Q: What surface of the target does the binder cover?

A: A mostly helical patch near the C-terminal end of the sequence shown for a Streptococcus RNA-directed DNA polymerase. Leucines and aromatic rings lie among charged and polar side chains there, and a three-helix, 64-residue minibinder rests across them. All structures and binding effects here are computed and would need experiments to confirm them.

Q: The target sequence is MKDVNGKTRELYNAGTIHKRSLKLIVKYLQKINFPTYLHGGIPGRSYVTNVESHSKNKFAVIVDISNFFPSTNAQKVFNFFRYDMNQAPDIAKILTDLTTVSKDEHSFLPQGYPTSPILSFLAYYHMYENLMKYAQNNGLTFSAYYDDLTFSSKKPIPKICLKEIVNIIESFNLKVNKEKSKVSKLDYTKITGCVIVKGELKAPRKLQKETYDLYRYLKNSNLSDEELLSLLKNLLEKFQLFNQLKKKDNFQIILN

The starting binder is MKLSEIVEQRLQNFFYFRSGGNSDDIDDLFDAMKEAFEENEDEADEFDESMEEFLEEAIELVEQ

This is the structural model for those sequences.
């Protein structure tokens, strides 16, 4: 599947009954007490709270993990359910099979499942804790918004810190996107793709530009109905999230 | 007419009306909107909310 920018991405869609099961698994996993540095996929936390956690700092190391969900293989997901959640082996296997997909004889967390963000964190929990420890030892404020990692300080951050952070990530057999990873002065427009101006959240220029890019793509491409639907749903999800956060409404959990 | 062409035409009309309708050129329309957003956050908010509604309606069209 392609996004509005013409980039190729593999998306996996669960059927209606399967999707309901995935949402129940997400709801169950969200009862875990997550560390305060995690802002993606956690009730009451958002890309706004992610950016705000760095608001008093001026310098940052920004790190982007390449292909994070597909790099999280099914064995790591099984080990989480089996040993960290103490599920029986047959239950852990069922939960793993429900939350992963197979392609080319490899099983992994797919883009497009609602379980993939939270499970990728849980499967790599020790890596994130090592990163938090590194941050604490070096006087850095750390946050994680899915696969986007931010370390910040009031003081300039030596470039060796980026290298050491990358080494921690790579010791867990993940790759860092070097084009998106950098040491710089803190630019709030680039932490989560959002801008905070005078205490107000504004739509990123990239999101509004994606509507223009959608127009050009529609005009210049012969799309199937399935491809069209995928593009529209992808963009709608981004606007829904952003518009909800602009209202600053409290997240309400409706329990069954 | 293909659904993608219908959605493309509706999106062009959306940009036309949101920009004030003074050009047939999508680049001019989008540039006009961006300048308005930089100077008036209420217009940017209306665009973002209206775009959400547009996308919901477009999806309903394709799914029928």
């Amino acid at each position: 599947m392609k996004d509005v920018n013409g980039k190729t991405r593999e998306l996996y869609n669960a059927g209606t009954i399967h999707k309901r099961s995935l949402k129940l698994i997400v709801k169950y996993l969200q009862k875990i007490n997550f560390p305060t540095y995690l802002h993606g996929g956690i009730p009451g936390r958002s890309y706004v709270t992610n950016v705000e956690s760095h608001s008093k700092n001026k310098f940052a190391v920004i790190v982007d993990i390449s292909n994070f969900f597909p790099s999280t293989n099914a064995q790591k997901v099984f080990n989480f359910f089996r040993y960290d959640m103490n599920q029986a082996p047959d239950i852990a296997k069922i939960l793993t099979d429900l939350t992963t997909v197979s392609k080319d004889e490899h099983s992994f967390l797919p883009q497009g499942y609602p379980t993939s963000p939270i499970l990728s964190f849980l499967a790599y929990y020790h890596m994130y804790e090592n990163l938090m420890k590194y941050a604490q030892n070096n006087g850095l404020t750390f946050s994680a918004y899915y696969d986007d990692l931010t370390f910040s300080s009031k003081k300039p951050i030596p470039k060796i810190c980026l290298k050491e952070i990358v080494n921690i990530i790579e010791s867990f057999n993940l790759k860092v996107n070097k084009e998106k990873s950098k040491v710089s002065k803190l630019d709030y427009t680039k932490i989560t793709g959002c801008v905070i101006v005078k205490g107000e959240l504004k739509a990123p220029r990239k999101l509004q530009k994606e509507t223009y890019d959608l127009y050009r793509y529609l005009k210049n491409s012969n799309l199937s109905d399935e491809e069209l639907l995928s593009l529209l749903k992808n963009l709608l999800e981004k606007f829904q999230l952003f518009n909800q956060l602009k209202k600053k409404d409290n997240f309400q959990i409706i329990l069954n | 007419m293909k659904l993608s062409e219908i959605v493309e035409q509706r999106l062009q009309n959306f940009f036309y009306f949101r920009s004030g309708g003074n050009s047939d050129d999508i680049d001019d329309l989008f540039d006009a909107m961006k300048e308005a957003f930089e100077e008036n956050e209420d217009e940017a908010d209306e665009f973002d909310e209206s775009m959400e509604e547009f996308l919901e309606e477009a999806i309903e069209l394709v799914e029928q």

Each variant is compared with the running best, initially this binder. What does S4A+E56K do?

A: Predicted affinity falls sharply. Ala4 in helix 1 settles against the target's Leu228, which serine only grazed, and Lys56 in helix 3 touches Leu236 as glutamate did. The binder's Asp27 stops packing against Tyr212, but these small shifts do not explain so large a drop.

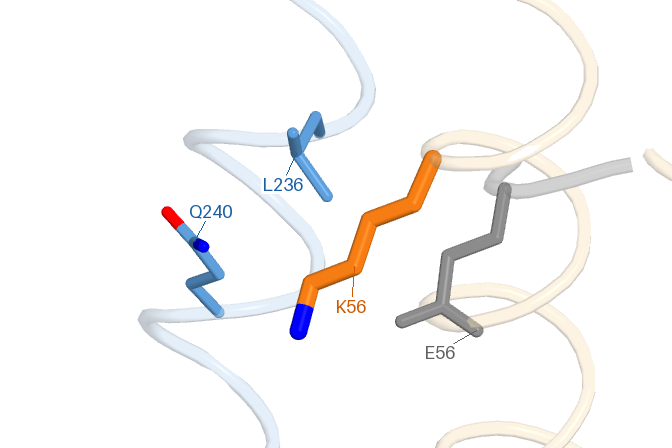
E56K is shown near Leu236 and Gln240, with the old side chain gray, the new one orange and target residues blue. Here and below, any dashes link polar atoms that lie close in one sampled model; the discussion ignores those that don't recur across predictions.

Q: What about L11D+M51Q?

A: The pair is computed to be strongly unfavorable, and no reliable binding arrangement emerges. The binder's Leu11 in helix 1 lay against the target's Leu214 and Tyr215, and its Met51 in helix 3 against Thr211 and Phe239. Polar replacements would give up water in these greasy spots for little return, a plausible cost of either swap.

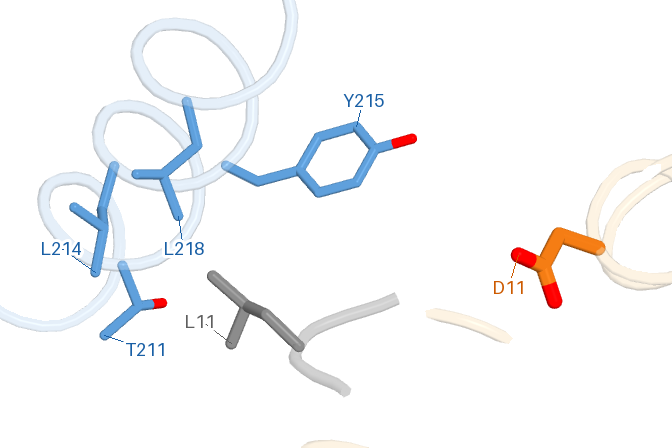
L11D is overlaid on the earlier pose beside Thr211, Leu214, Tyr215 and Leu218.

Q: And I26M+D27I+F30Q, all in helix 2?

A: This is expected to reduce affinity greatly, leaving the binder's placement uncertain. All three original residues touched the target's Tyr212. Ile26 also met Tyr215, Phe30 covered Gln208 and Lys209, and Asp27 made a hydrogen bond to Tyr212 and a salt bridge to Arg216. Isoleucine can form neither bond and glutamine has no ring, so several losses may add up.

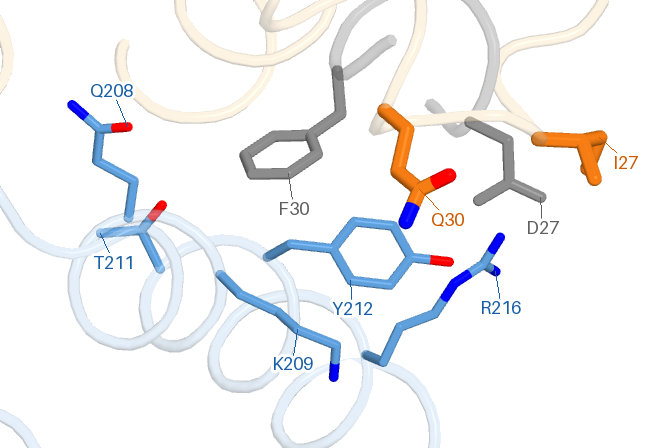
F30Q and D27I are overlaid on the earlier pose near Gln208, Lys209, Tyr212 and Arg216.

Q: How does E8R+V62A+E63Y fare?

A: Predicted affinity drops steeply, with no dependable model of the complex. Glu8 in helix 1 lay along the target's Tyr215, Leu218 and Lys219, where arginine might be repelled by the lysine. At the end of helix 3, Val62 covered Leu228 and Leu229, while Glu63 paired with Lys233. Alanine offers less surface and tyrosine no negative charge.

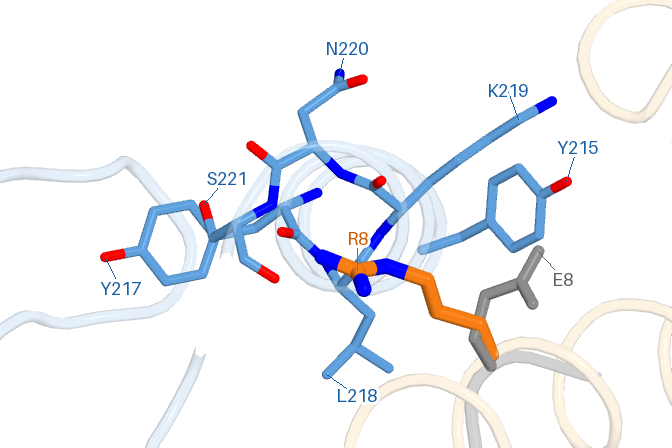
E8R is placed on the earlier pose near Tyr215, Leu218 and Lys219.

Q: What happens with F47K+E52Q+L55R in helix 3?

A: It is computed to be highly unfavorable, and the binding position is unresolved. The binder's Phe47 rested on the target's Gln208 and Thr211, Leu55 on Leu235, Leu236 and Phe239, and Glu52 hydrogen-bonded to Asn243. Burying positive charges in place of hydrophobic side chains seems a likelier cause than the milder glutamine swap.

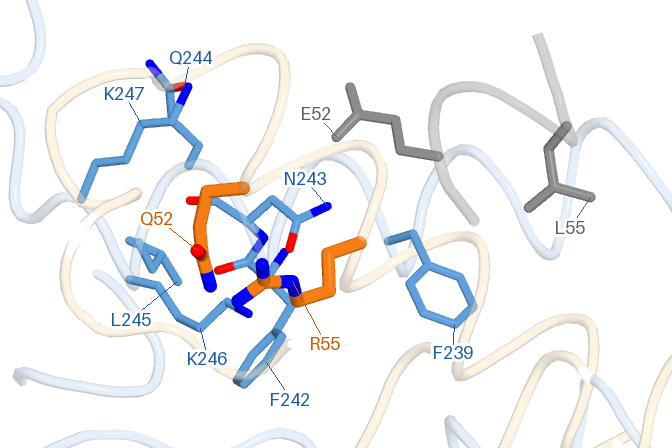
E52Q and L55R are superimposed on the earlier pose near Phe239, Phe242 and Asn243.

Q: And D45E+E52F, in the same helix?

A: Predicted affinity falls a long way, again without a trustworthy pose. The binder's Asp45 formed a salt bridge with the target's Lys246, and Glu52 touched Gln240 while bonding to Asn243. Glutamate keeps the charge at a longer reach, but phenylalanine cannot make that hydrogen bond and may crowd its neighbors.

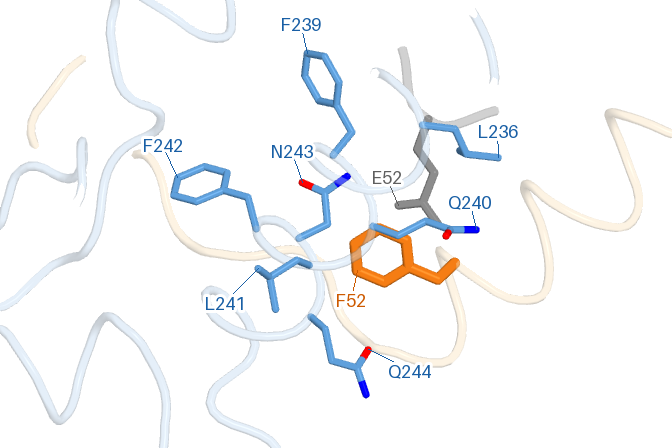
E52F is overlaid on the earlier pose among Leu236, Phe239, Gln240 and Asn243.

Q: What comes of L3K+D48N+E56K?

A: The combination is expected to enhance affinity and becomes the running best. Lys3 in helix 1 makes a salt bridge with the target's Asp225, which leucine only brushed, and the binder's Val62 now reaches Asp225 too. Asn48 in helix 3 gives up aspartate's salt bridge to Lys246 but keeps the hydrogen bonds to Gln208 and, through backbone, Asn243. A neutral amide may sit more comfortably against Phe239 and Phe242, though no swap is isolated. Lys56 still touches Leu236, so E56K, seen earlier with S4A, is evidently acceptable in this company.

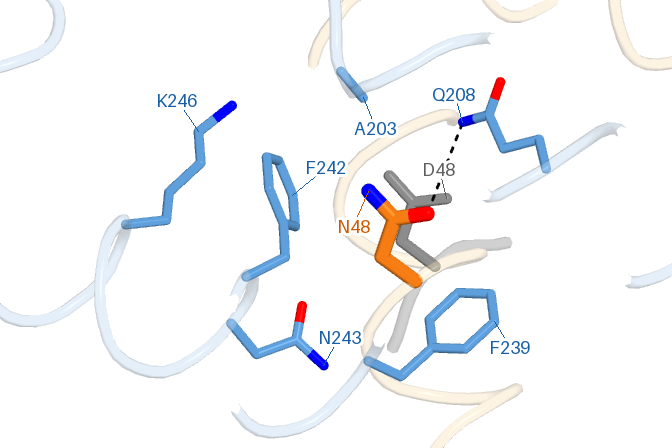
D48N is shown with Gln208, Phe239, Phe242, Asn243 and Lys246.

Q: From there, what does L11V+F15E+K56N do?

A: Predicted affinity plunges, and the binder finds no convincing placement. Its Phe15 in helix 1 nestled among the target's Thr211, Tyr212 and Tyr215, a poor setting for a charged glutamate. Shorter side chains at 11 and 56 may also fall short of Leu214 and Leu236, respectively.

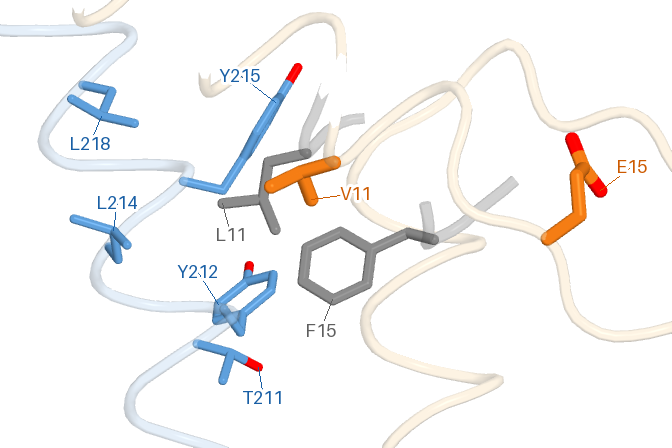
L11V and F15E are laid over the earlier pose beside Thr211, Tyr212, Leu214 and Tyr215.

Q: How about I26F+E38D+E49N?

A: This variant is computed to be markedly unfavorable, despite new bonds. In helix 2, Phe26 touches the target's Tyr212 and Tyr215 as isoleucine did, and Asp38 gains a salt bridge to Arg205. Asn49 in helix 3 hydrogen-bonds to Asn243. However, the binder's Val7 leaves Leu218, Glu8 loses a salt bridge to Lys219, and Asn48 loses its bond to Gln208. The bulkier ring may be nudging the binder out of position.

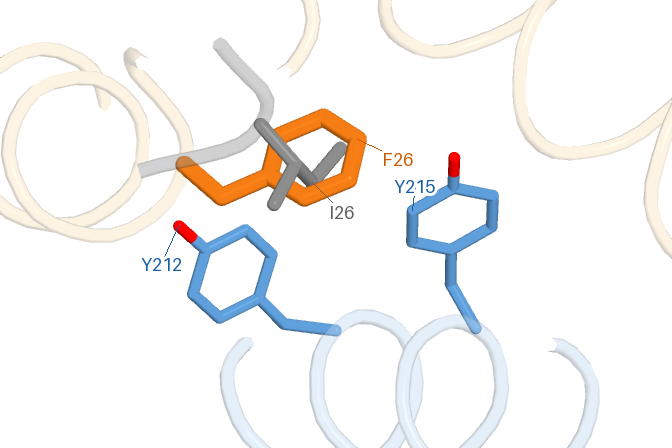
I26F is shown beside Tyr212 and Tyr215.

Q: What is the result of K3Y+F15Y+E49L?

A: It is expected to reduce affinity substantially. The binder's Tyr3 touches the target's Asp225 without lysine's salt bridge. Tyr15 hydrogen-bonds to Thr211 and the backbone of Tyr212, but loses phenylalanine's packing against Tyr212 and Tyr215. Leu49 gains contact with Asn243, while Glu8 loses its charge pairing with Lys219. The new bonds apparently cannot repay the lost packing and salt bridges.

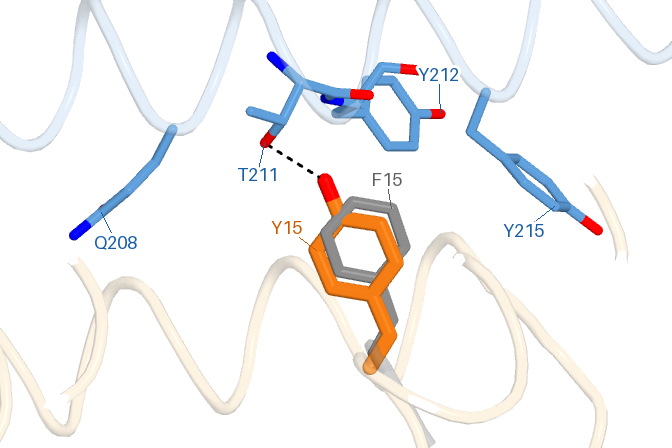
F15Y is shown among Gln208, Thr211, Tyr212 and Tyr215.

Q: And K34M+A58Q?

A: Predicted affinity rises, and both swaps are carried into the running best. Lys34 in helix 2 had no stable partner, whereas methionine lies against the target's Arg205 and Gln208. It can cover their hydrocarbon portions without bringing a positive charge near the arginine. Gln58 in helix 3 touches Leu232 as alanine did. The contacts point toward Met34, but the swaps appear only together.

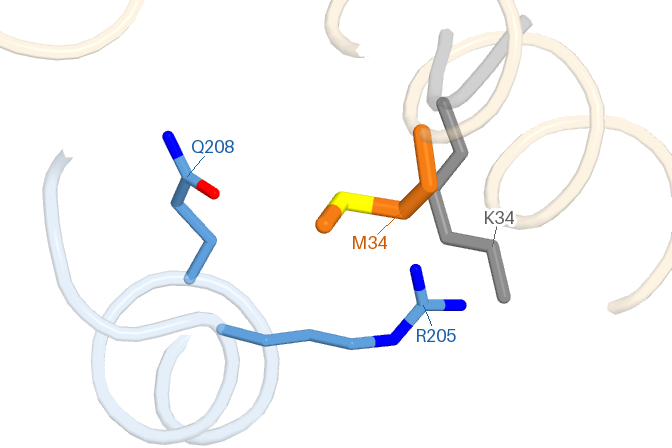
K34M is shown next to Arg205 and Gln208.

Q: Where does Q12E+I26G+E63L lead?

A: The set is computed to be unfavorable. Glu12 in helix 1 keeps glutamine's packing and hydrogen bond with the target's Tyr215. Gly26 trades isoleucine's contact with that ring for a backbone hydrogen bond to Tyr212, while the binder's Asp27 loses its own bond to Tyr212. Leu63 still touches Leu229 but cannot pair with Lys233. Either of the latter swaps could be responsible.

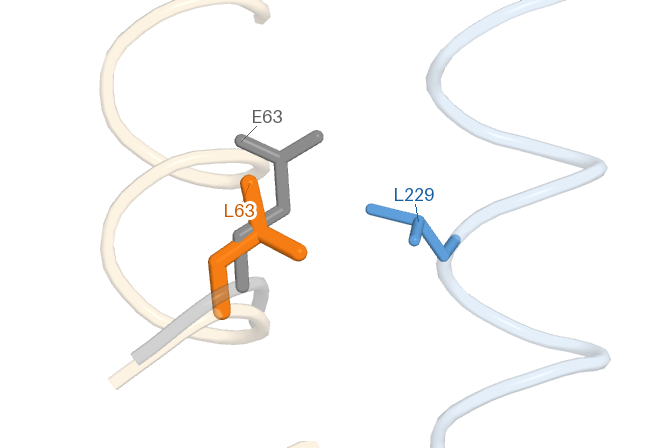
E63L is shown beside Leu229, with the old binder laid onto the new pose.

Q: What about Q12E+I59V?

A: Predicted affinity is essentially unchanged, so the running best stays. The binder's Glu12 again preserves the contacts with the target's Tyr215. Val59 in helix 3 keeps Leu229, Leu232 and Lys233 but falls short of Leu236, and the binder's Phe47 slips off Phe239. A slightly smaller hydrophobic residue seems adequate at 59.

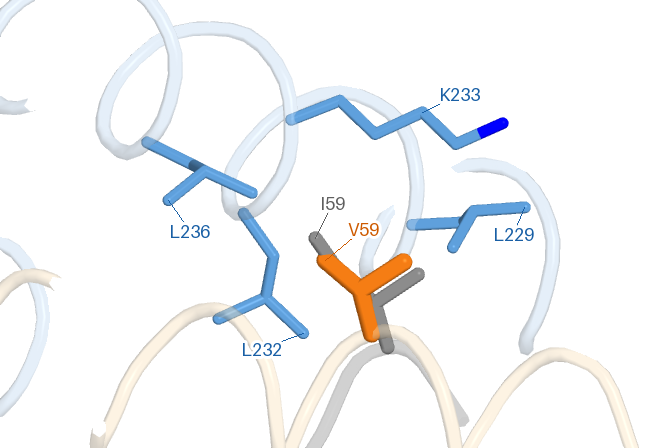
I59V is shown with Leu229, Leu232, Lys233 and Leu236.

Q: How does K2T+S4A+E38D compare?

A: It is computed to be about neutral and is not kept. Thr2, in the binder's opening loop, loses lysine's hydrogen bond to the target's Asn222. Ala4 skims Leu218 and Leu228 as serine did, and Asp38 gains a salt bridge to Arg205. These changes may cancel or simply be minor. Since S4A is tolerated here, the drop with S4A+E56K remains unexplained.

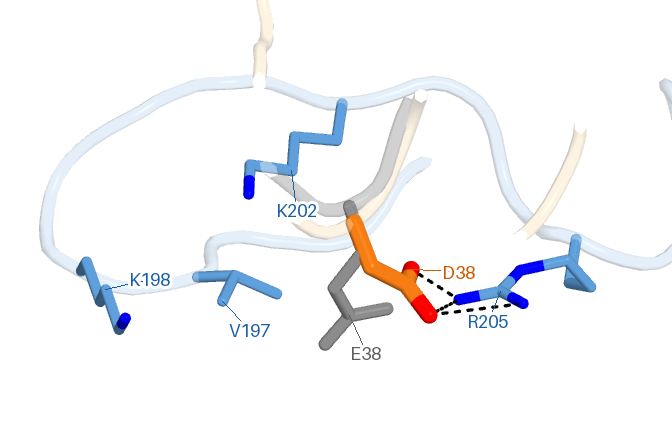
E38D is shown near Lys202 and Arg205.

Q: And A36Q+E38D?

A: Affinity is expected to stay about level, and neither swap is adopted. The binder's position 36, in helix 2, has no lasting target contact with either side chain. Asp38 again pairs with the target's Arg205, suggesting that this bridge adds little, perhaps because water competes for both charges.

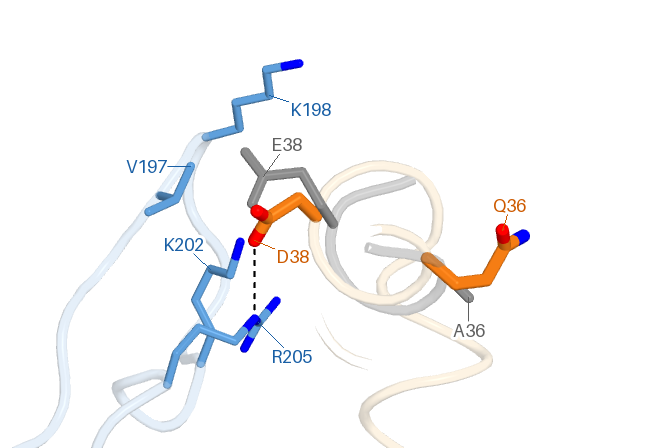
E38D and A36Q are shown with Val197, Lys198, Lys202 and Arg205.

Q: What does V7I+F37W+N48Q do?

A: Predicted affinity falls heavily. Ile7 in helix 1 adds the target's Leu228 to valine's contact with Leu218, and Trp37 in helix 2 rests on Gln208 as phenylalanine did. Gln48 reaches Ala203 but loses asparagine's hydrogen bond to Gln208. The binder's Asp27 gains packing on Tyr212, yet Phe15 leaves Tyr215, Glu41 leaves Lys202 and Phe47 leaves Gln208. Every swap adds bulk, which may disturb a close fit.

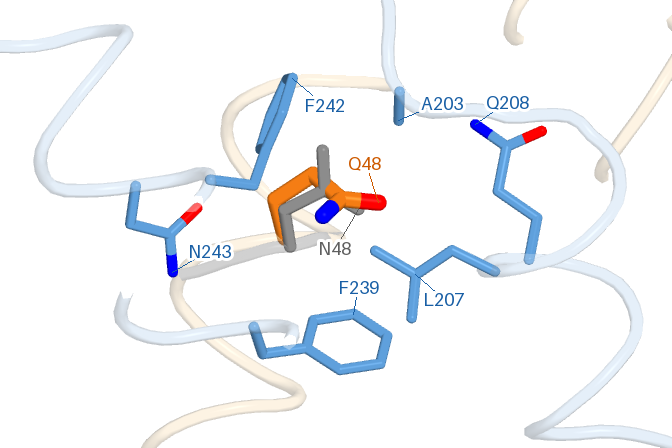
N48Q is shown among Ala203, Gln208, Phe239, Phe242 and Asn243.

Q: And I26G+I59V?

A: The pair is expected to reduce affinity. The binder's Gly26 loses isoleucine's hold on the target's Tyr215, Asp27 loses its bond to Tyr212, and Glu41 parts from Lys202. Val59 again misses Leu236, but that was tolerated alongside Q12E. Glycine, which removes packing and tends to loosen helices, is therefore the likelier cause.

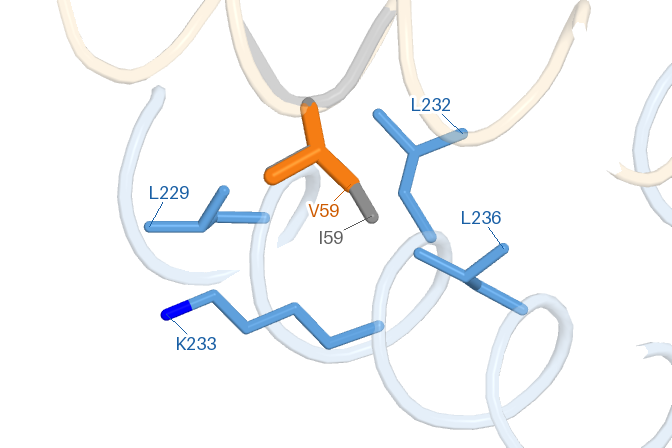
I59V is shown near Leu229, Leu232, Lys233 and Leu236, with the old binder laid onto the new pose.

Q: Which design comes out best overall?

A: The one carrying L3K+K34M+D48N+E56K+A58Q. Its predicted affinity is far above the starting binder's, and its interface is modelled with confidence.

Its sequence is MKKSEIVEQRLQNFFYFRSGGNSDDIDDLFDAMMEAFEENEDEADEFNESMEEFLKEQIELVEQ

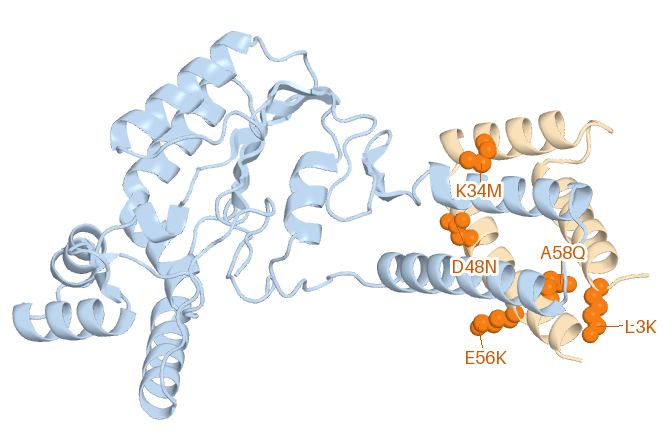
The final complex is shown with the target pale blue, the binder pale orange and side chains that differ from the start as orange spheres.

Q: What does this target want from a binder?

A: The predictions favor well-fitted hydrophobic side chains at the center, though the evidence comes from combined swaps. The binder's Leu11, Phe15, Ile26 and Phe30 cover the target helix bearing Tyr212, Leu214 and Tyr215, with Met34 extending to Arg205 and Gln208. Phe47, Met51, Leu55, Ile59 and Val62 cover the surface running from Thr211 and Phe239 to Leu228.

Around this core, they favor matched polar partners: the binder's Lys3 for Asp225, Asp27 for Tyr212, Asp45 for Lys246, Asn48 for Gln208, Glu52 for Asn243 and Glu63 for Lys233. Binder positions 2, 12, 36, 38 and 59 appear to tolerate modest changes.

They argue against charged or polar replacements in the hydrophobic core, glycine at 26, extra bulk where the fit is already close, and new hydrogen bonds gained at the expense of aromatic packing.